Reading a minibinder's interface with a Rhizobium protein

Our starting design is a 75-residue minibinder that rests its second and third helices, and the loop between them, against a transglutaminase superfamily protein from Rhizobium.

Target: MRKAFYASQSIYSERGPYREALMLGGDAPELTARWIGSFMQHPRGAESKERGFTTKQVIDLELRSVTEILAVAAERNLLEGDPTQIKIGGLCRDFAILAASAFRAKGIPARLRVGFADYIVPDFWEDHWLCEWHDGQHWKRLDVEFAAAGGASFNTLDVPRERFLTANEAWFRIKDEPSIGSRFGVSSLNLGGGVVRRGKPASRDRSPA

Starting design: MEEERTAEEGFELAIEAADDPDGDEEIPDYMDELSDLNVSPNLFAAISLIIKAPGDRERVREIFEELLEEIRRER

Predicted complex (target, then binder):
Amino acid sequence: MRKAFYASQSIYSERGPYREALMLGGDAPELTARWIGSFMQHPRGAESKERGFTTKQVIDLELRSVTEILAVAAERNLLEGDPTQIKIGGLCRDFAILAASAFRAKGIPARLRVGFADYIVPDFWEDHWLCEWHDGQHWKRLDVEFAAAGGASFNTLDVPRERFLTANEAWFRIKDEPSIGSRFGVSSLNLGGGVVRRGKPASRDRSPA
Amino acid sequence: MEEERTAEEGFELAIEAADDPDGDEEIPDYMDELSDLNVSPNLFAAISLIIKAPGDRERVREIFEELLEEIRRER
Repeated sequence: MRKAFYASQSIYSERGPYREALMLGGDAPELTARWIGSFMQHPRGAESKERGFTTKQVIDLELRSVTEILAVAAERNLLEGDPTQIKIGGLCRDFAILAASAFRAKGIPARLRVGFADYIVPDFWEDHWLCEWHDGQHWKRLDVEFAAAGGASFNTLDVPRERFLTANEAWFRIKDEPSIGSRFGVSSLNLGGGVVRRGKPASRDRSPA
Repeated sequence: MEEERTAEEGFELAIEAADDPDGDEEIPDYMDELSDLNVSPNLFAAISLIIKAPGDRERVREIFEELLEEIRRER
């Protein structure tokens, strides 16, 4: 059974000395998402639109692992819950891997999935990264940033299959109906091939809806 | 024996599947598995390119090869 494999940390989700911090969100996925949202800020999210996204937060986007992110959170006293501190800049990947790390620290199987969401850019399947977690019966799809923000019209703690497709699901959907392929990708595809290099995902700067 | 698969092994299998006429059944499963094994910025963009032209097997193979080289360069 592969659930035990997904309950083990990876080199990216490894907690370092921060096991106790990962337990602060509690066992419920909503509480985990709110905990992450208390110290992470997406450059295109609602909070950034209201308050801006500083140069320090742009630099934060270079962090690659949970250990690195939590070290910065501790340095800024964000883990103590001080709402006046500047949150760490992060992309959908960073929210997802923090959630996976927290679930795995609690012995809950969790895994990352890259796929496509129809709730970020109107009429478009935007590249997206979320965390699947196992509730003992089924894999559930947690959109961490949207769950932390609140107010979505759909269940962000188990995103409906009609709203998020994994890479596997998108592959078969497009094979069945090739004409929809133009509706998948990154929202900046219409900007052409400008200065964006192949190794730099353009979807890292997307805004939650 | 299904031991833990590394990202490197996952890309190697995905490349083999790209060359296999029957690989259509395996490539999408490898993409989902790799989403957990490799969180590099390039994987995100690569999956988007692959799913839009799944029948372009030479391109799919090239993309997985570039990701494999990135991992080997970093280790």

On binder helix 2, D32, S35 and D36 hydrogen bond to the target's backbone. In the loop, binder V39 lies against target Y12, R93 and W129, while hydrophobic side chains from both helices cover target V114, F116 and W171. The structures here are computed, so every binding effect is a prediction rather than a measurement. Each step mutates the baseline, meaning the best design so far.

We begin with A to L at position 45, where the helix 3 alanine has no steady contact with the target. Does this mutation reduce binding?

Prediction: Yes, it reduces it greatly. The variant has no reliable bound position. Leucine may be too bulky here, but no contacts are available to confirm that.

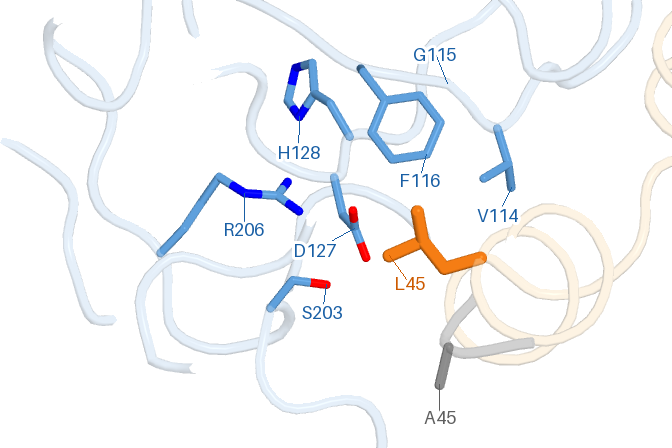
A to L at position 45, overlaid on the earlier pose near target F116, D127 and H128, with the old side chain gray, the new one orange and target residues blue. These views use one predicted model apiece and draw its polar contacts as dashes; the text follows the consensus of the predictions, so the two can differ.

Binder S35 lies against target R113 and V114 and hydrogen bonds to the V114 backbone. True or false: relative to the baseline, S to F at position 35 would favor binding.

Prediction: False; it would strongly disfavor binding. No convincing complex emerges. Phenylalanine lacks serine's hydroxyl, and its ring probably crowds the target strand.

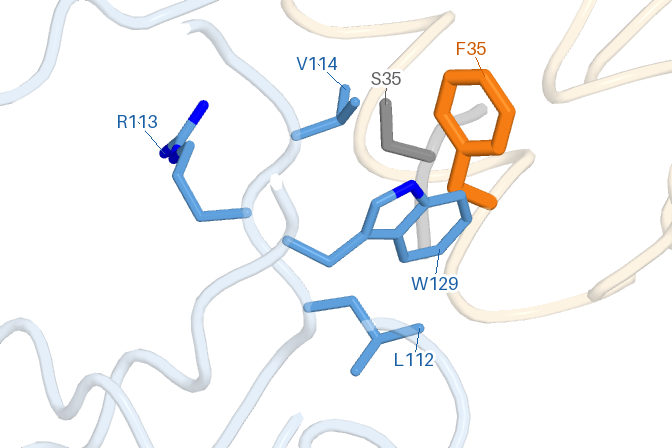
S to F at position 35, beside target R113, V114 and W129.

Binder L37, on helix 2, touches target F5. Does L to D at position 37 give better affinity than the baseline has?

Prediction: No, far poorer affinity. The aspartate forms a salt bridge with target R104 and a hydrogen bond with S10, but the binder shifts, and its S35 loses the bond to target V114. The new polar contacts seem to come at the expense of a better arrangement.

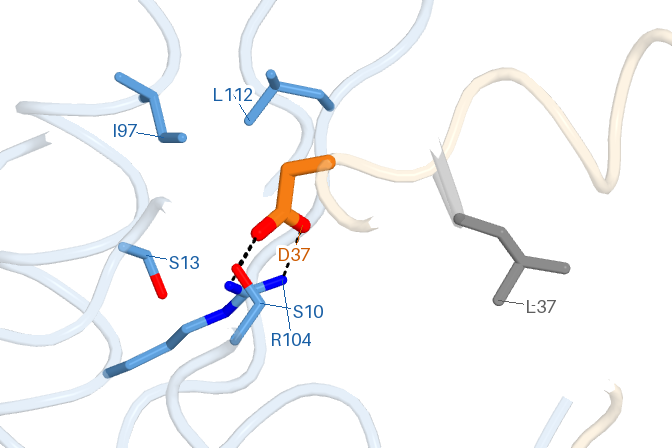
L to D at position 37, with the old binder overlaid on the new pose, near target S10, I97 and R104.

Binder P28, within helix 2, presses against target N168, W171 and F172. Could you check whether P to G at position 28 gives the target a stronger partner?

Prediction: Yes, a stronger partner, and it becomes the baseline. Glycine only grazes target N168 and W171, but binder D24 gains a backbone hydrogen bond to W171 and contact with F172 and K175. Proline distorts helices, so removing it may let this stretch settle against the target.

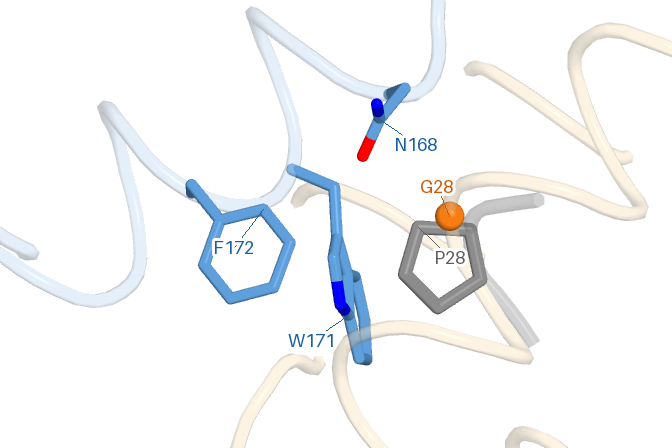
P to G at position 28, beside target N168, W171 and F172.

Take E to R at position 3, D to N at position 24 and D to Q at position 32. Binder E3 brushes target R2, binder D24 forms a salt bridge with target K175, and binder D32 hydrogen bonds to target T166 and the backbone of A167 and N168. True or false: these mutations would boost affinity.

Prediction: False; affinity drops sharply. The binder cannot be placed with confidence. Losing either aspartate could be responsible, but the effects cannot be separated.

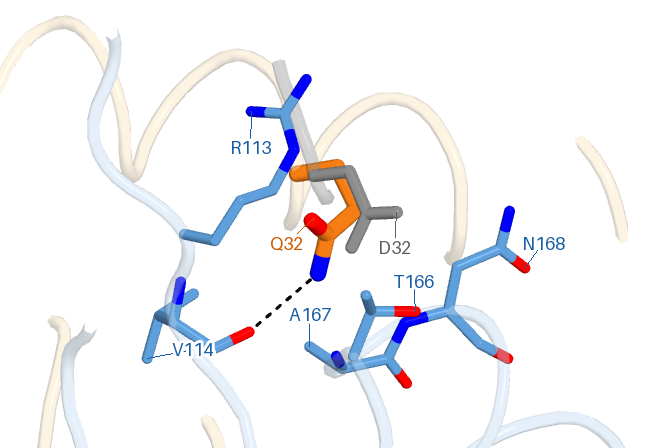
D to Q at position 32, near target T166, A167 and N168.

Consider D to L at position 32, D to N at position 36 and S to A at position 48. Binder D32 holds the bonds just described, binder D36 pairs with target R104, and binder S48 skims target F116 and its surroundings. Does this set reduce binding?

Prediction: Yes, severely. L32 touches target T166 without hydrogen bonding, N36 keeps a bond to the target L112 backbone but loses the salt bridge, and A48 makes little contact. The binder shifts, plausibly because two polar anchors weaken together.

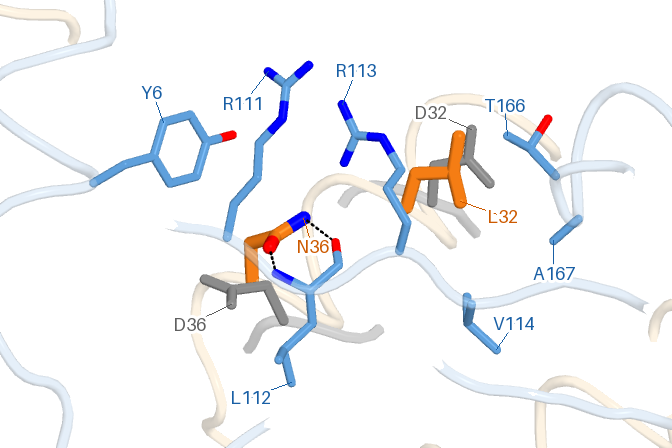
D to N at position 36 and D to L at position 32, near target Y6, L112 and T166.

Next come E to N at position 2, D to E at position 29 and I to F at position 47. Binder E2 and D29 lightly touch target R2 and N168, respectively, while binder I47 contacts target V114, F116 and A167. True or false: the trio would favor binding.

Prediction: True, and all three enter the baseline. N2 meets target F5 and S10 and hydrogen bonds to the backbone of S8 and Q9. E29 remains peripheral, and F47 lies on target V114 and A167. The added attachment at position 2 or the aromatic ring may help, but neither is tested alone.

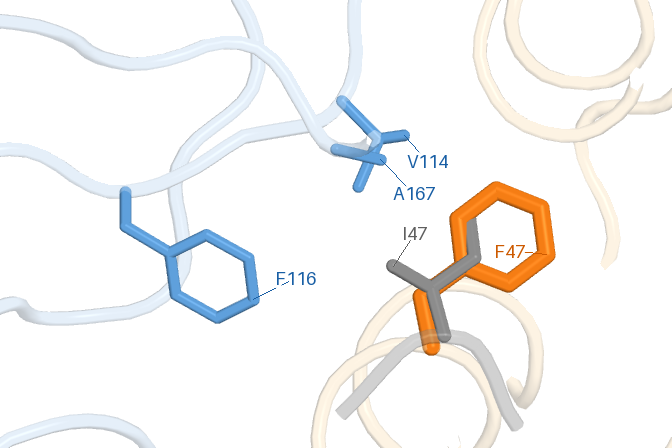
I to F at position 47, beside target V114, F116 and A167.

Now try N to E at position 2, P to A at position 41 and F to A at position 47. Binder N2 and F47 sit as just described, and loop residue P41 touches target G199. Does this combination give better affinity?

Prediction: No, much poorer affinity. E2 has no lasting contact, and both alanines scarcely reach the target. Lost hydrogen bonds and reduced hydrophobic coverage may both contribute.

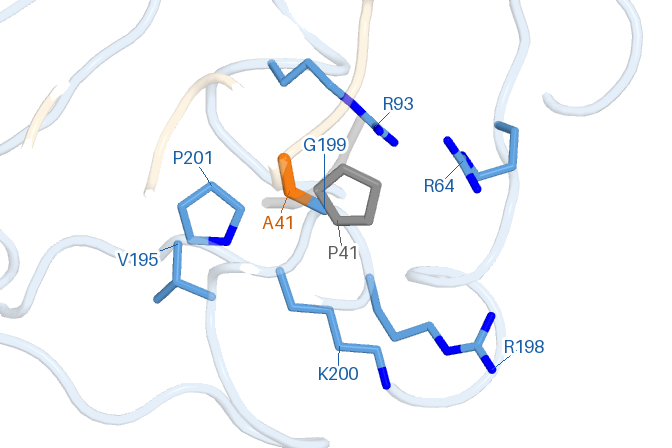
P to A at position 41, near target R93, G199 and K200.

Binder F44, early in helix 3, currently contacts target D127 and V186. Can you work out whether F to P at position 44 makes a stronger partner?

Prediction: Yes, a stronger partner, and we carry it forward. P44 fits against target V114, D127 and W129, while binder N38 gains a hydrogen bond to target Y12. Proline is often tolerated in a helix's first turn, and its compact ring may let the neighboring loop sit better.

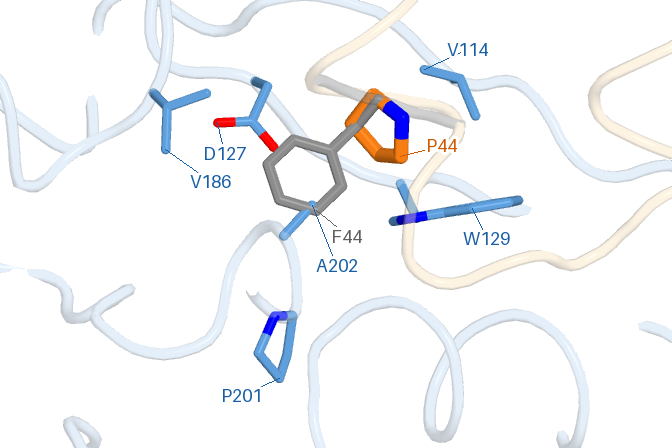
F to P at position 44, beside target V114, D127 and W129.

Suppose we make G to F at position 28, F to W at position 47 and I to V at position 51. Binder G28 grazes target N168 and W171, binder F47 covers target V114 and A167, and binder I51 nestles among target F116, A170, W171, I174 and F184. True or false: these would boost affinity.

Prediction: False; affinity falls steeply. F28 contacts target A167, N168 and W171, W47 retains only V114, and V51 no longer rests on W171, I174 or F184. The binder shifts, suggesting that the redistributed bulk fits this surface poorly.

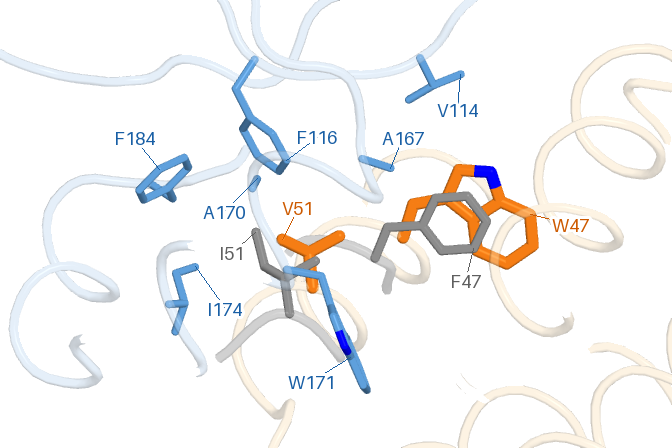
I to V at position 51 and F to W at position 47, near target V114, F116 and W171.

Take I to F at position 27, S to F at position 35 and S to N at position 40. Binder I27 touches target W171, binder S35 bonds to target V114, and binder S40 brushes target R93 and W129. Do these mutations reduce binding?

Prediction: Yes, by a wide margin. In a shifted complex, F27 still meets target W171, F35 touches V114 without the hydrogen bond, and N40 has no steady partner. Given its earlier result alone, F35 is the likeliest cause.

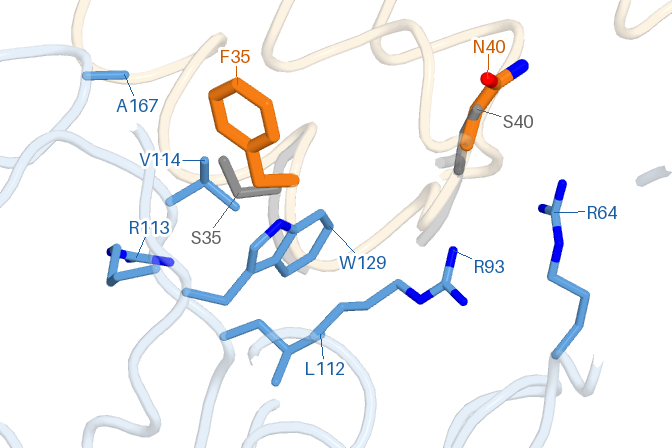
S to F at position 35 and S to N at position 40, near target R93, V114 and W129.

Binder I50, on helix 3, also leans on target W171. True or false: I to Y at position 50 would favor binding.

Prediction: False; it would heavily disfavor binding. Tyrosine still touches target W171, but binder I27 loses that contact, and binder D24 trades its packing against target F172 and K175 for W171. The larger ring probably disturbs how the two helices share this tryptophan.

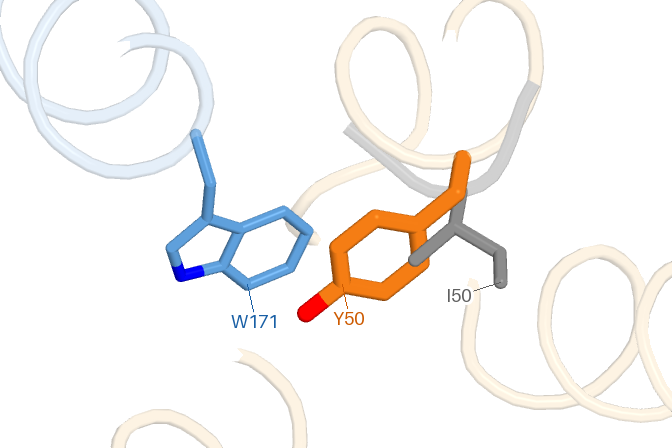
I to Y at position 50, beside target W171.

Consider E to P at position 4, S to T at position 35 and V to A at position 39. Binder E4 pairs with target R2, binder S35 bonds to target V114, and binder V39 contacts target Y12, R93, L112 and W129. Does this set give better affinity?

Prediction: No, poorer affinity. P4 and A39 make no steady contact. T35 fits against the target strand but, despite its hydroxyl, lacks serine's bond, and binder D32 rearranges its hydrogen bonds. Any of these changes could contribute.

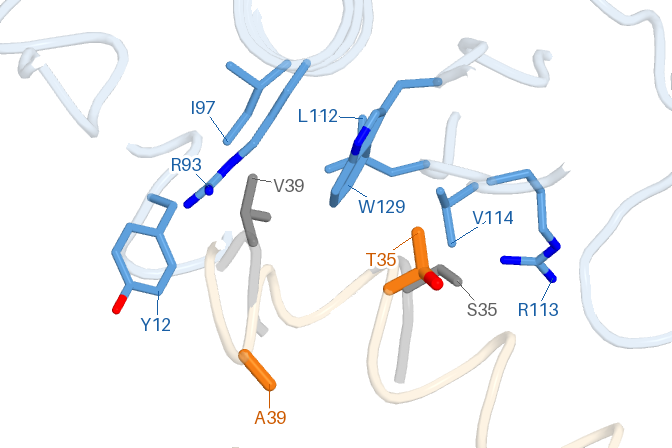
S to T at position 35 and V to A at position 39, near target Y12, V114 and W129.

Binder P54, in the loop after helix 3, rests on target W171 and K175. Could you judge whether P to N at position 54 makes a stronger partner?

Prediction: No, a roughly equivalent one, so the baseline keeps proline. Asparagine preserves both contacts and bonds to the target W171 backbone, while binder N38 loses its bond to target Y12. The gain and loss may cancel.

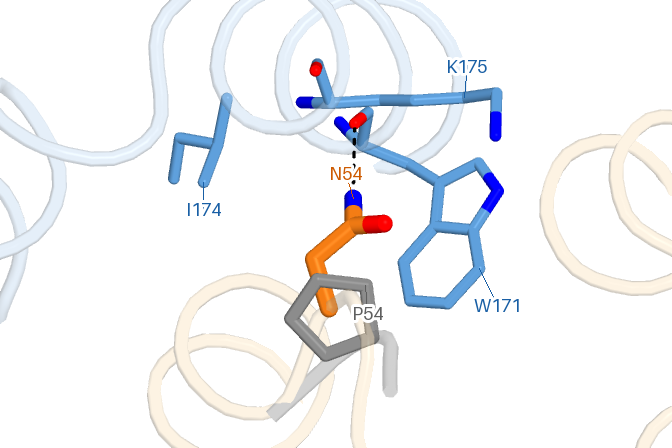
P to N at position 54, beside target W171, I174 and K175.

Try D to E at position 32, N to G at position 38 and I to A at position 51. Binder D32 bonds to target T166, A167 and N168, binder N38 bonds to target Y12, and binder I51 fills the patch around target F116 and W171. True or false: these would boost affinity.

Prediction: False; affinity goes far down. The binder shifts, and E32 keeps the T166 bond but loses those to the target backbone. G38 bonds through its backbone to target R93, and A51 hardly reaches the patch. Both the longer acid and the smaller hydrophobic side chain are plausible causes.

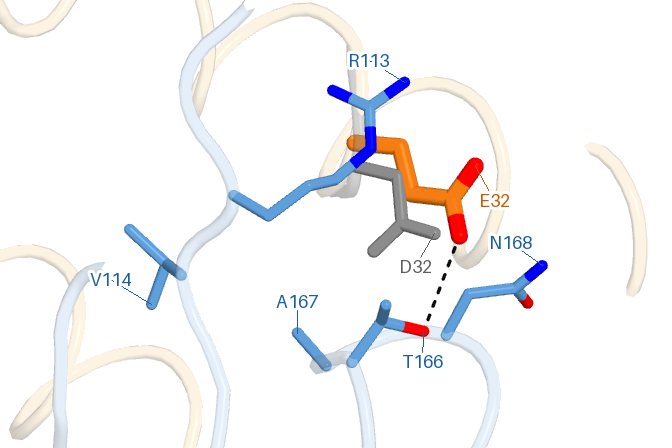
D to E at position 32, near target R113, T166 and N168.

The best design overall carries E to N at position 2, P to G at position 28, D to E at position 29, F to P at position 44 and I to F at position 47. It is predicted to bind far better than the start, and its modeled interface is confident.

Final design: MNEERTAEEGFELAIEAADDPDGDEEIGEYMDELSDLNVSPNLPAAFSLIIKAPGDRERVREIFEELLEEIRRER

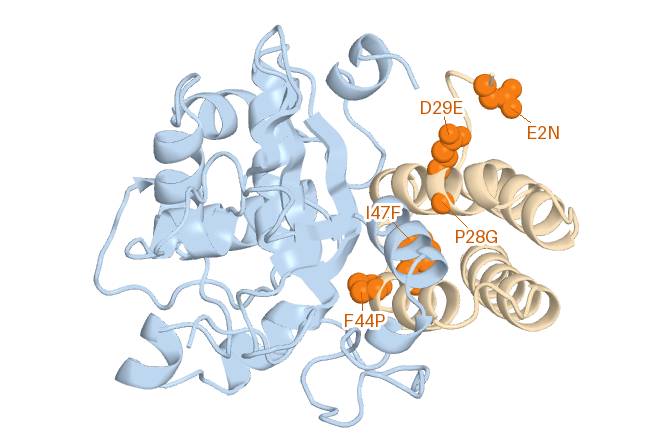
The whole final complex, with the target pale blue, the binder pale orange and side chains that differ from the start as orange spheres.

So what does this target want? On binder helix 2, the predictions favor short polar side chains that meet the target backbone: aspartate at 32, serine at 35 and aspartate at 36, which also pairs with target R104. They favor hydrophobic coverage from binder V39, F47 and I51, with binder I27, M31 and I50 gathered around target W171. Much of that rests on contacts and combined mutations, while single mutations directly support glycine at 28, serine at 35, proline at 44 and isoleucine at 50. Asparagine at 2 may add an attachment, and position 54 accepts proline or asparagine.

The predictions disfavor phenylalanine at 35, aspartate at 37, leucine at 45 and tyrosine at 50, as well as every tested combination that replaces binder D32 or shrinks I51. A new contact is not expected to help if it pulls the binder away from these anchors.